# Nanobody edits against citrate lyase acyl carrier protein 2

The target is citrate lyase acyl carrier protein 2 from Enterobacteriaceae.

Target sequence: MKIIKDALAGTLESSDVMIRIGPSSEPGIRLELESLVKQQFGAAIEQVVRETLAKLGVERALVSVDDKGALECILRARVQAAALRAAEQTEIQWSAL

Starting nanobody, numbered sequentially along the chain: DVQLVESGGGLVNPGGSLRLSCAASGRDLSAYVMGWFRQAPGKEREFVVAIGLLGKTYDAVSLEGRFTISRDNAKNTVYLQINSLRPEDTAVYYCASGEFQDTSTIYREEAYDYWGQGTLVTVSS

Backbone model:
Amino acid sequence: MKIIKDALAGTLESSDVMIRIGPSSEPGIRLELESLVKQQFGAAIEQVVRETLAKLGVERALVSVDDKGALECILRARVQAAALRAAEQTEIQWSAL
Amino acid sequence: DVQLVESGGGLVNPGGSLRLSCAASGRDLSAYVMGWFRQAPGKEREFVVAIGLLGKTYDAVSLEGRFTISRDNAKNTVYLQINSLRPEDTAVYYCASGEFQDTSTIYREEAYDYWGQGTLVTVSS
């Protein structure tokens, strides 16, 4: 999956997370993290973001995470939504064509 | 190799404004943190402002919002707009570039691996 434009998902409300994704001229996932629980859970949040993008086949992106205490399932859903929007994907193609 | 070249420094009157530029080569600034630091005579270099990924900005609270960073990706250049200049703003201003790892470290010199030569801003009375 190729990131081709800037996109976002989520909110800055309590218990949510704002995910922004954009194209990168550099290889890899470049991640910027802010979180209310960063010192205790920052590594876990980063791992969920990177794992979610890896499962989507995203190998190159700029990512900004602003976490207001989101549950892991919310974080994962916001990353997926932002990535699909940034790749201009509205449906997942399940065919091996 | 990464090179950062600051320009736009000079002598200005108190209350004036100045715009500094930092042109980069060897690194695409959109994928990195860019920061401005300053060093007044006889003082340690201090953080002024930075711009991170996707246009997020970070500023020193003590500078009261008088310093604004922006980035022009097409020119691979960052800018520092300095408004309401005061004599205590007299310093050498440095542009720096680094990889973003943690917002708690963006304010520290250790987060930045490439530095410009500096440009002098003098605010006269």

All structures and outcomes here are computed predictions, not measurements.

## CDR2 and the target's strands

Round 1 pairs G52Y with L54H. In the binder's CDR2, G52 grazes target E32, while L54 rests against target strand residues R20, I21 and L62. The result is a large predicted loss relative to the starting design, which remains the incumbent. No reliable complex emerges; crowding by tyrosine or the polarity of histidine could be responsible.

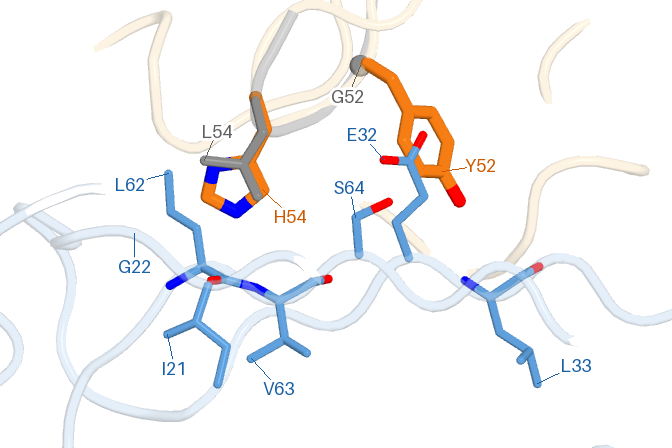
G52Y and L54H overlaid on the earlier pose near target I21, E32 and L62, with old side chains gray, new ones orange and target residues blue. Only one of the repeated predictions is pictured each time, with dashes for its possible hydrogen bonds; the text follows the consensus of the predictions, so the two can differ.

Round 2 makes the edit Y58R, replacing a tyrosine that hydrogen-bonds to target E32. The ranking is essentially unchanged, and Y58 stays. Arginine forms a salt bridge with target E34, apparently trading one polar contact for another of similar worth.

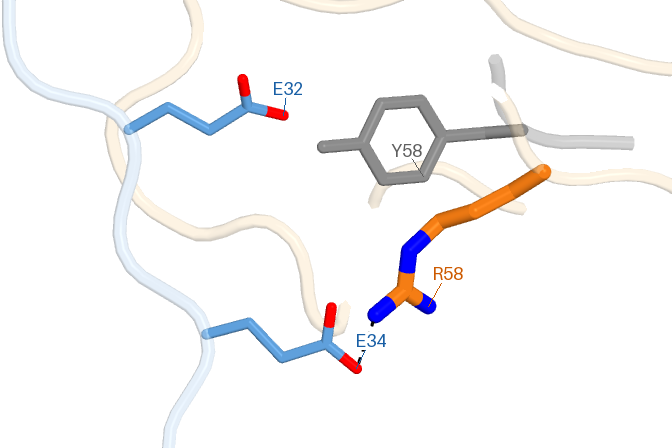
Y58R beside target E32 and E34.

Round 3 tests L54F at the leucine lying against target R20, I21 and L62. The variant ranks higher and becomes the incumbent. Phenylalanine keeps those partners and adds target D6, G22, V63 and S64, although binder D28 loses its packing against target S25. The broad ring probably covers this strand surface more fully than leucine can.

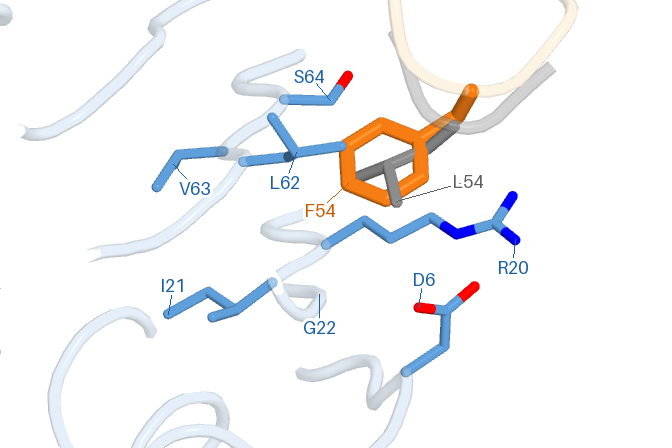
L54F with target D6, R20 to G22 and L62 to S64.

## The CDR loops around target S25, R30 and L62

In round 4, F100L changes a CDR3 residue that leans on target E32. The edit is predicted to be harmless but is not kept. Leucine maintains the contact, suggesting that it needs no ring. Packing lost elsewhere, between binder L53 and target R30 and between binder D102 and target K38, has little apparent cost.

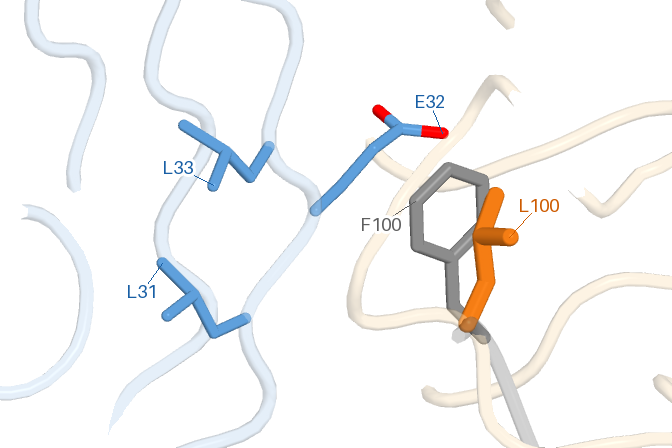
F100L next to target L31, E32 and L33.

Round 5 introduces F54R where the ring spans the target patch around I21 and L62. This variant ranks far lower and is discarded. It cannot be placed with confidence, plausibly because a flexible, charged side chain is a poor cover for a partly nonpolar surface.

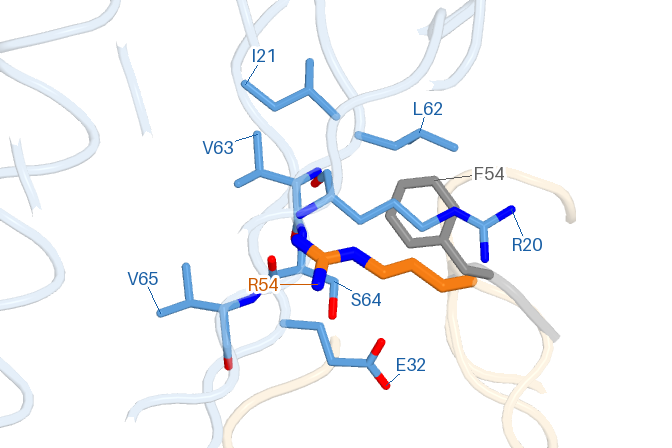
F54R superimposed on the earlier pose near target R20, I21 and L62.

Round 6 combines D28E and F100M. Binder D28, in CDR1, hydrogen-bonds to target loop residue S25 and has a backbone hydrogen bond with E26; F100 touches target E32. With no appreciable predicted change, the incumbent stands. Glutamate lies against S25 without those bonds, and methionine preserves the E32 contact, so both positions seem tolerant.

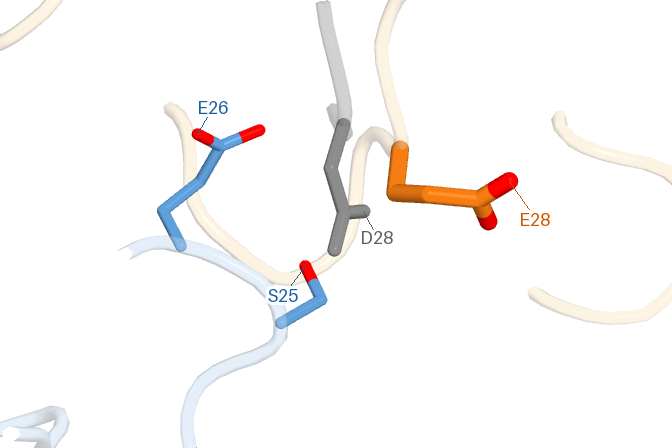
D28E beside target S25 and E26.

Round 7 applies E99W and F100N to CDR3, where E99 forms a salt bridge with target R30 and F100 meets target E32. The pair is predicted to be very harmful and is dropped. No dependable pose results. Losing the charge pair is a plausible cause, but tryptophan's bulk or asparagine's polarity could also contribute.

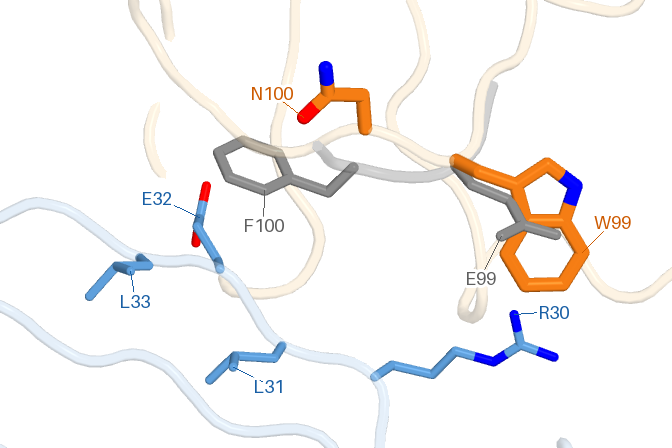
E99W and F100N overlaid on the earlier pose along target R30 to L33.

In round 8, D28N removes the charge from the binder residue that hydrogen-bonds with target S25 and E26. It ranks level with the incumbent and is not adopted. Asparagine still bonds to S25 and also packs against it, so the negative charge appears dispensable.

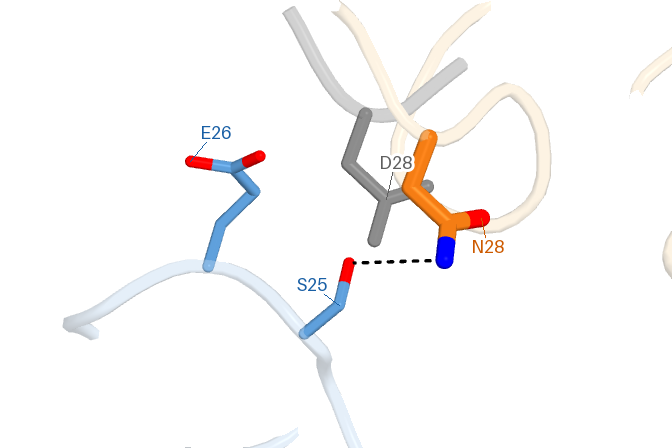
D28N with target S25 and E26.

Round 9 joins Y32N with L53N. Binder Y32 contacts target E26 and R30 and hydrogen-bonds to the latter, while L53 sits against target R30 and E32. A large predicted loss follows, and neither edit is retained. The binding mode becomes uncertain, perhaps because short amides cannot cover the aliphatic stems of these charged target residues.

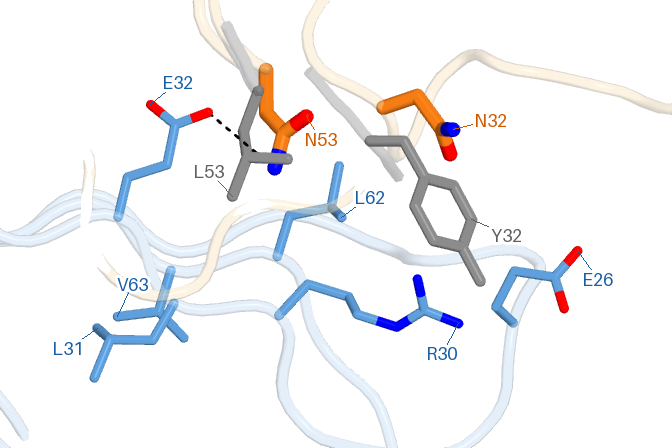
Y32N and L53N near target E26, R30, E32 and L62.

## Around target E34 and K38

Round 10 makes K56E and Y58L in CDR2. In the incumbent, K56 only brushes target E34, and Y58 hydrogen-bonds to target E32. The variant ranks much lower and is set aside. It yields no trustworthy complex. A new carboxylate near E32 and E34 may be repelled, though the effect of replacing tyrosine cannot be separated out.

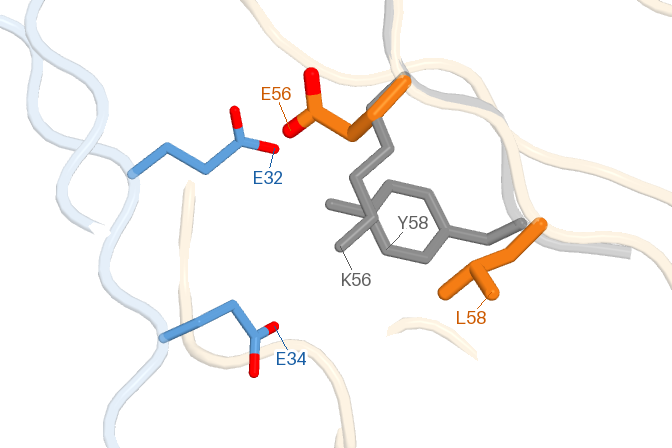
K56E and Y58L placed on the earlier pose beside target E32 and E34.

Round 11 couples K56I with D102E, altering the lysine that skims target E34 and a CDR3 aspartate salt-bridged to target K38. Together they are predicted to be strongly harmful, so the incumbent holds. Without a reliable pose the cause is unclear. Both variants lacking K56 fare badly, hinting that its charge matters, but each carries a second edit.

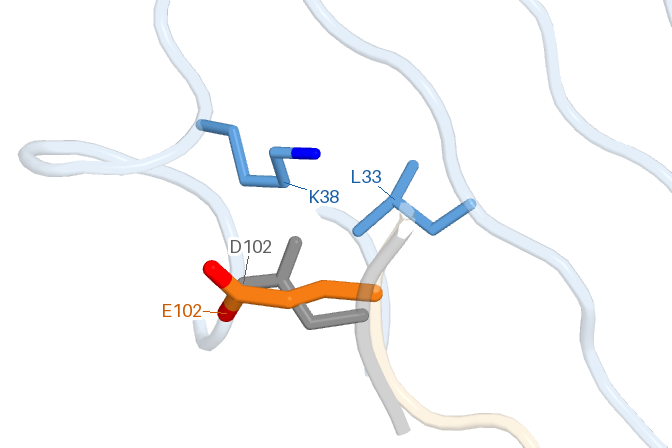
D102E superimposed on the earlier pose near target L33 and K38.

Round 12 tries F54M and S104Q. Binder F54 covers the target's I21 and L62 patch, and S104 lightly touches target K38. The pair ranks lower and is rejected. Methionine keeps the ring's partners except target V63, glutamine finds no lasting contact, and binder D102 loses its packing and salt bridge with K38. Either thinner coverage or the lost charge pair could explain the drop.

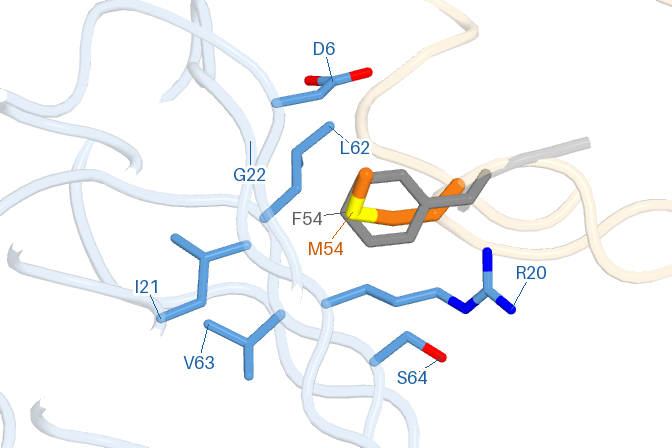
F54M with target D6, R20 to G22 and L62 to S64.

Round 13 brings together Y32R and T103D, replacing the tyrosine on target E26 and R30 and a CDR3 threonine resting on target E34. The outcome is a predicted loss, and neither is kept. Binder R32 makes no stable contact, while D103 forms a salt bridge with target K38 but sits near the like-charged E34. Elsewhere, binder R27 pairs with target E26 and binder Y58 loses its bond to target E32. The new salt bridges seemingly fail to offset lost contacts and repulsion.

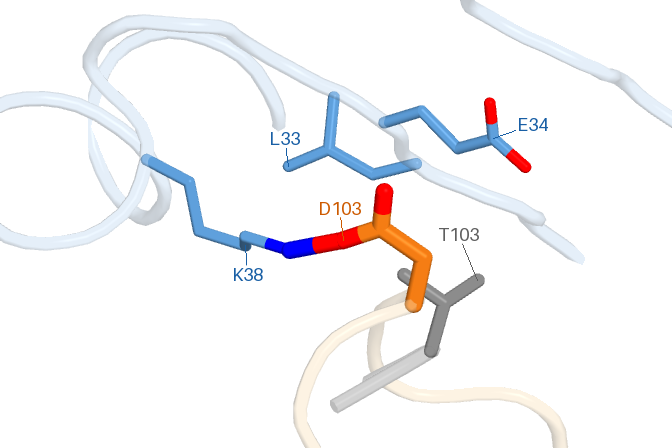
T103D among target L33, E34 and K38.

## The target's L31 to E34 strand and its neighbours

Round 14 edits CDR3 with F100I and Q101V. F100 lies against target E32, whereas Q101 has no persistent partner. The combination gives a predicted gain and becomes the incumbent. Isoleucine only grazes target L31 and E32, but valine packs against L31 and forms a backbone-to-backbone hydrogen bond with target L33; binder Y58 loses its bond to E32. Both new residues are β-branched and may favor an extended backbone that pairs with the target strand, although neither is tested alone.

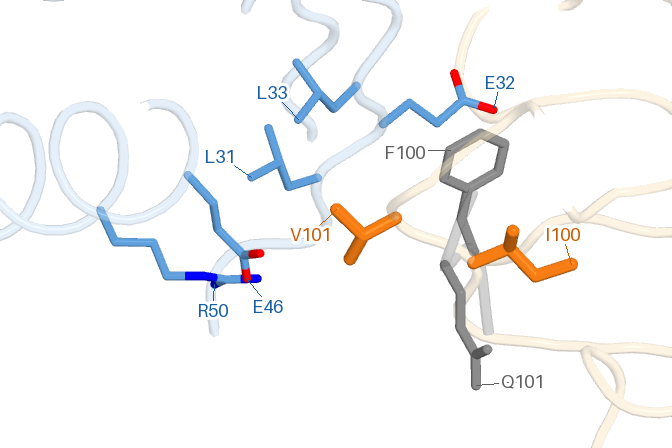
F100I and Q101V with target L31 to L33, E46 and R50.

Round 15 substitutes F54P at the ring covering the target strands around I21 and L62. The predicted loss is large, and F54 stays. No convincing pose is found. Proline offers much less surface and restricts the backbone, which may distort CDR2.

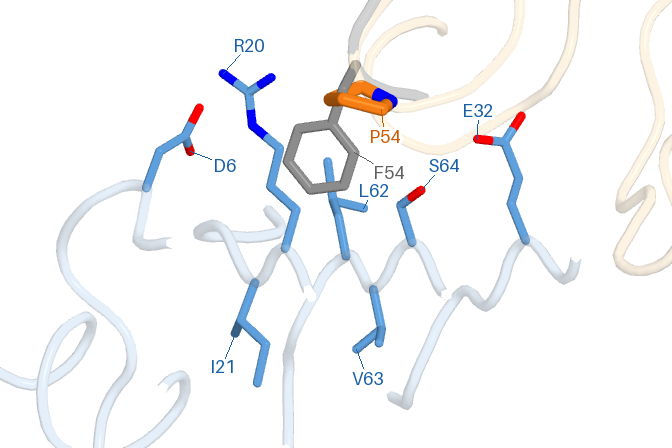
F54P overlaid on the earlier pose near target D6, R20, I21 and L62.

Round 16 examines T103V. Binder T103 now touches target E32 and hydrogen-bonds to the target L33 backbone through both its own backbone and its hydroxyl. The edit is predicted to be harmless, without displacing the incumbent. Valine retains the backbone bond and contacts target E32, L33 and E34, while binder L53 slips off target L31. The extra packing may compensate for the missing hydroxyl.

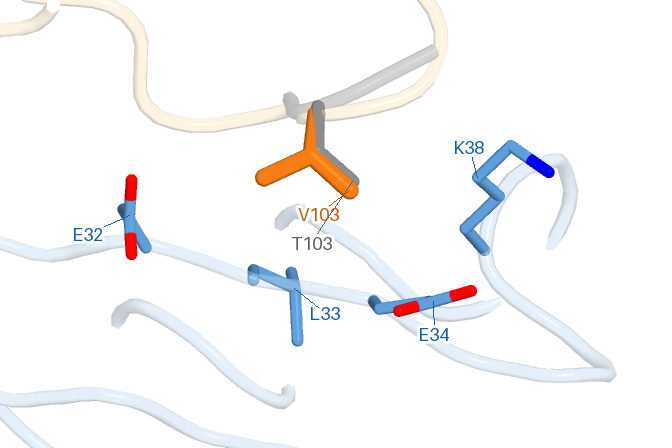
T103V beside target E32, L33, E34 and K38.

In round 17, G52S adds a small side chain where glycine scarcely reaches target E32. The ranking hardly moves, and G52 remains. Serine hydrogen-bonds to E32, but binder L53 again loses contact with target L31, so the effects may cancel.

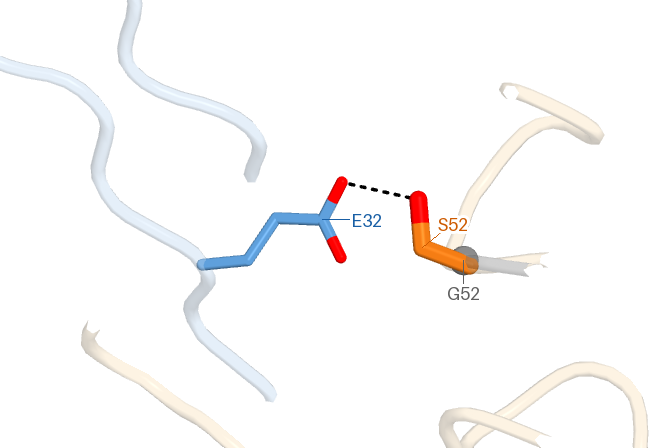
G52S next to target E32.

Round 18 pairs D28T with L53Y. Binder D28 hydrogen-bonds with target S25 and E26, and L53 lies across target R30, L31 and E32, with a backbone bond to E32. The variant ranks lower and is not carried forward. Threonine gives up the S25 bond for another to E26, tyrosine additionally reaches target L62, and binder A31 gains a backbone bond to target R30. These contacts do not explain the decline.

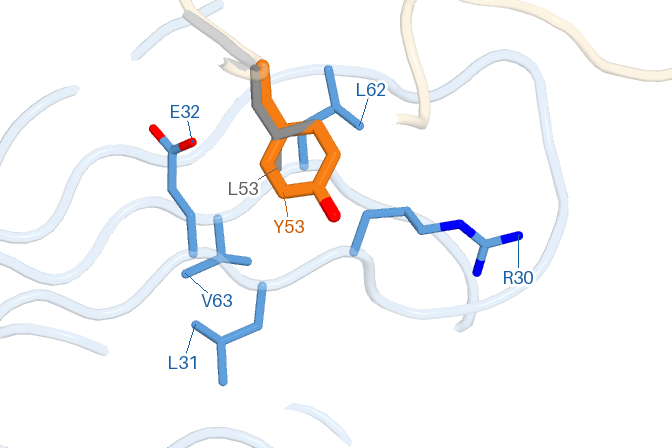
L53Y with target R30 to E32, L62 and V63.

Round 19 combines V33T in CDR1 with G55D in CDR2. V33 makes marginal contact with target E32, and G55 has no consistent partner. The pair is predicted to be helpful, and both edits are kept. Threonine hydrogen-bonds to E32, while aspartate makes no lasting contact. Offering a carboxylate a hydroxyl without adding bulk is a plausible reason, though an indirect contribution from D55 cannot be excluded.

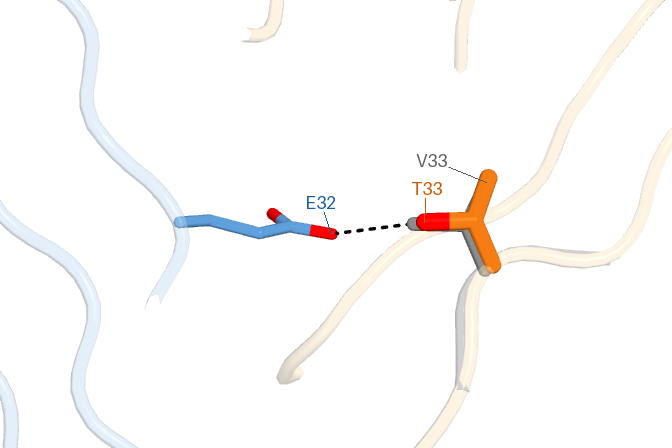
V33T beside target E32.

## The interface as a whole

The best design carries V33T, L54F, G55D, F100I and Q101V. It ranks far higher than the start, and its interface is predicted with confidence.

Final sequence: DVQLVESGGGLVNPGGSLRLSCAASGRDLSAYTMGWFRQAPGKEREFVVAIGLFDKTYDAVSLEGRFTISRDNAKNTVYLQINSLRPEDTAVYYCASGEIVDTSTIYREEAYDYWGQGTLVTVSS

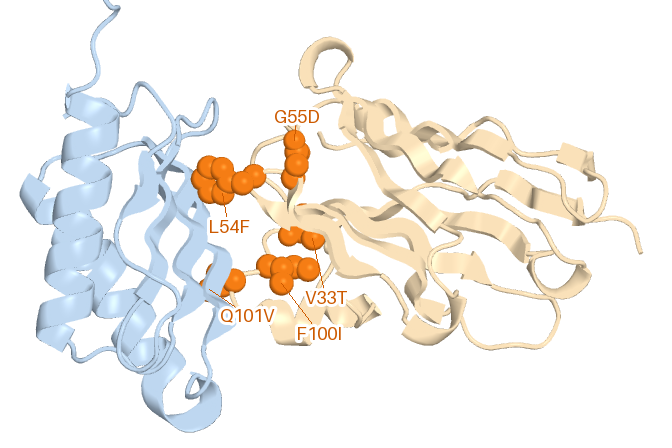
The final complex, with the target pale blue, the binder pale orange and side chains that differ from the start as orange spheres.

The predictions favor phenylalanine at binder position 54, spread over the target strands around I21 and L62. It outranks leucine, and arginine and proline fall far behind. They also favor CDR3 backbone pairing with target L33 through binder V101 and T103, seen with β-branched residues at 100 and 101; threonine and valine serve about equally at 103.

Around target R30, the favored design keeps binder Y32 and L53 for packing and E99 for a salt bridge. The acidic target residues E32 and E34 are met by a small hydrogen-bond donor at binder 33 and a lysine at 56, while binder D102 lies against target K38. Support for these choices comes from paired edits and is less certain. Binder position 28 tolerates asparagine or glutamate, 52 serine, 58 arginine, and 100 several nonpolar side chains.

The predictions argue against giving up the ring at 54 and, more tentatively, against acidic residues near target E34, bulk at binder 52, and polar replacements for the packing residues at 32, 53 and 100. An added hydrogen bond or salt bridge does not by itself ensure stronger predicted binding.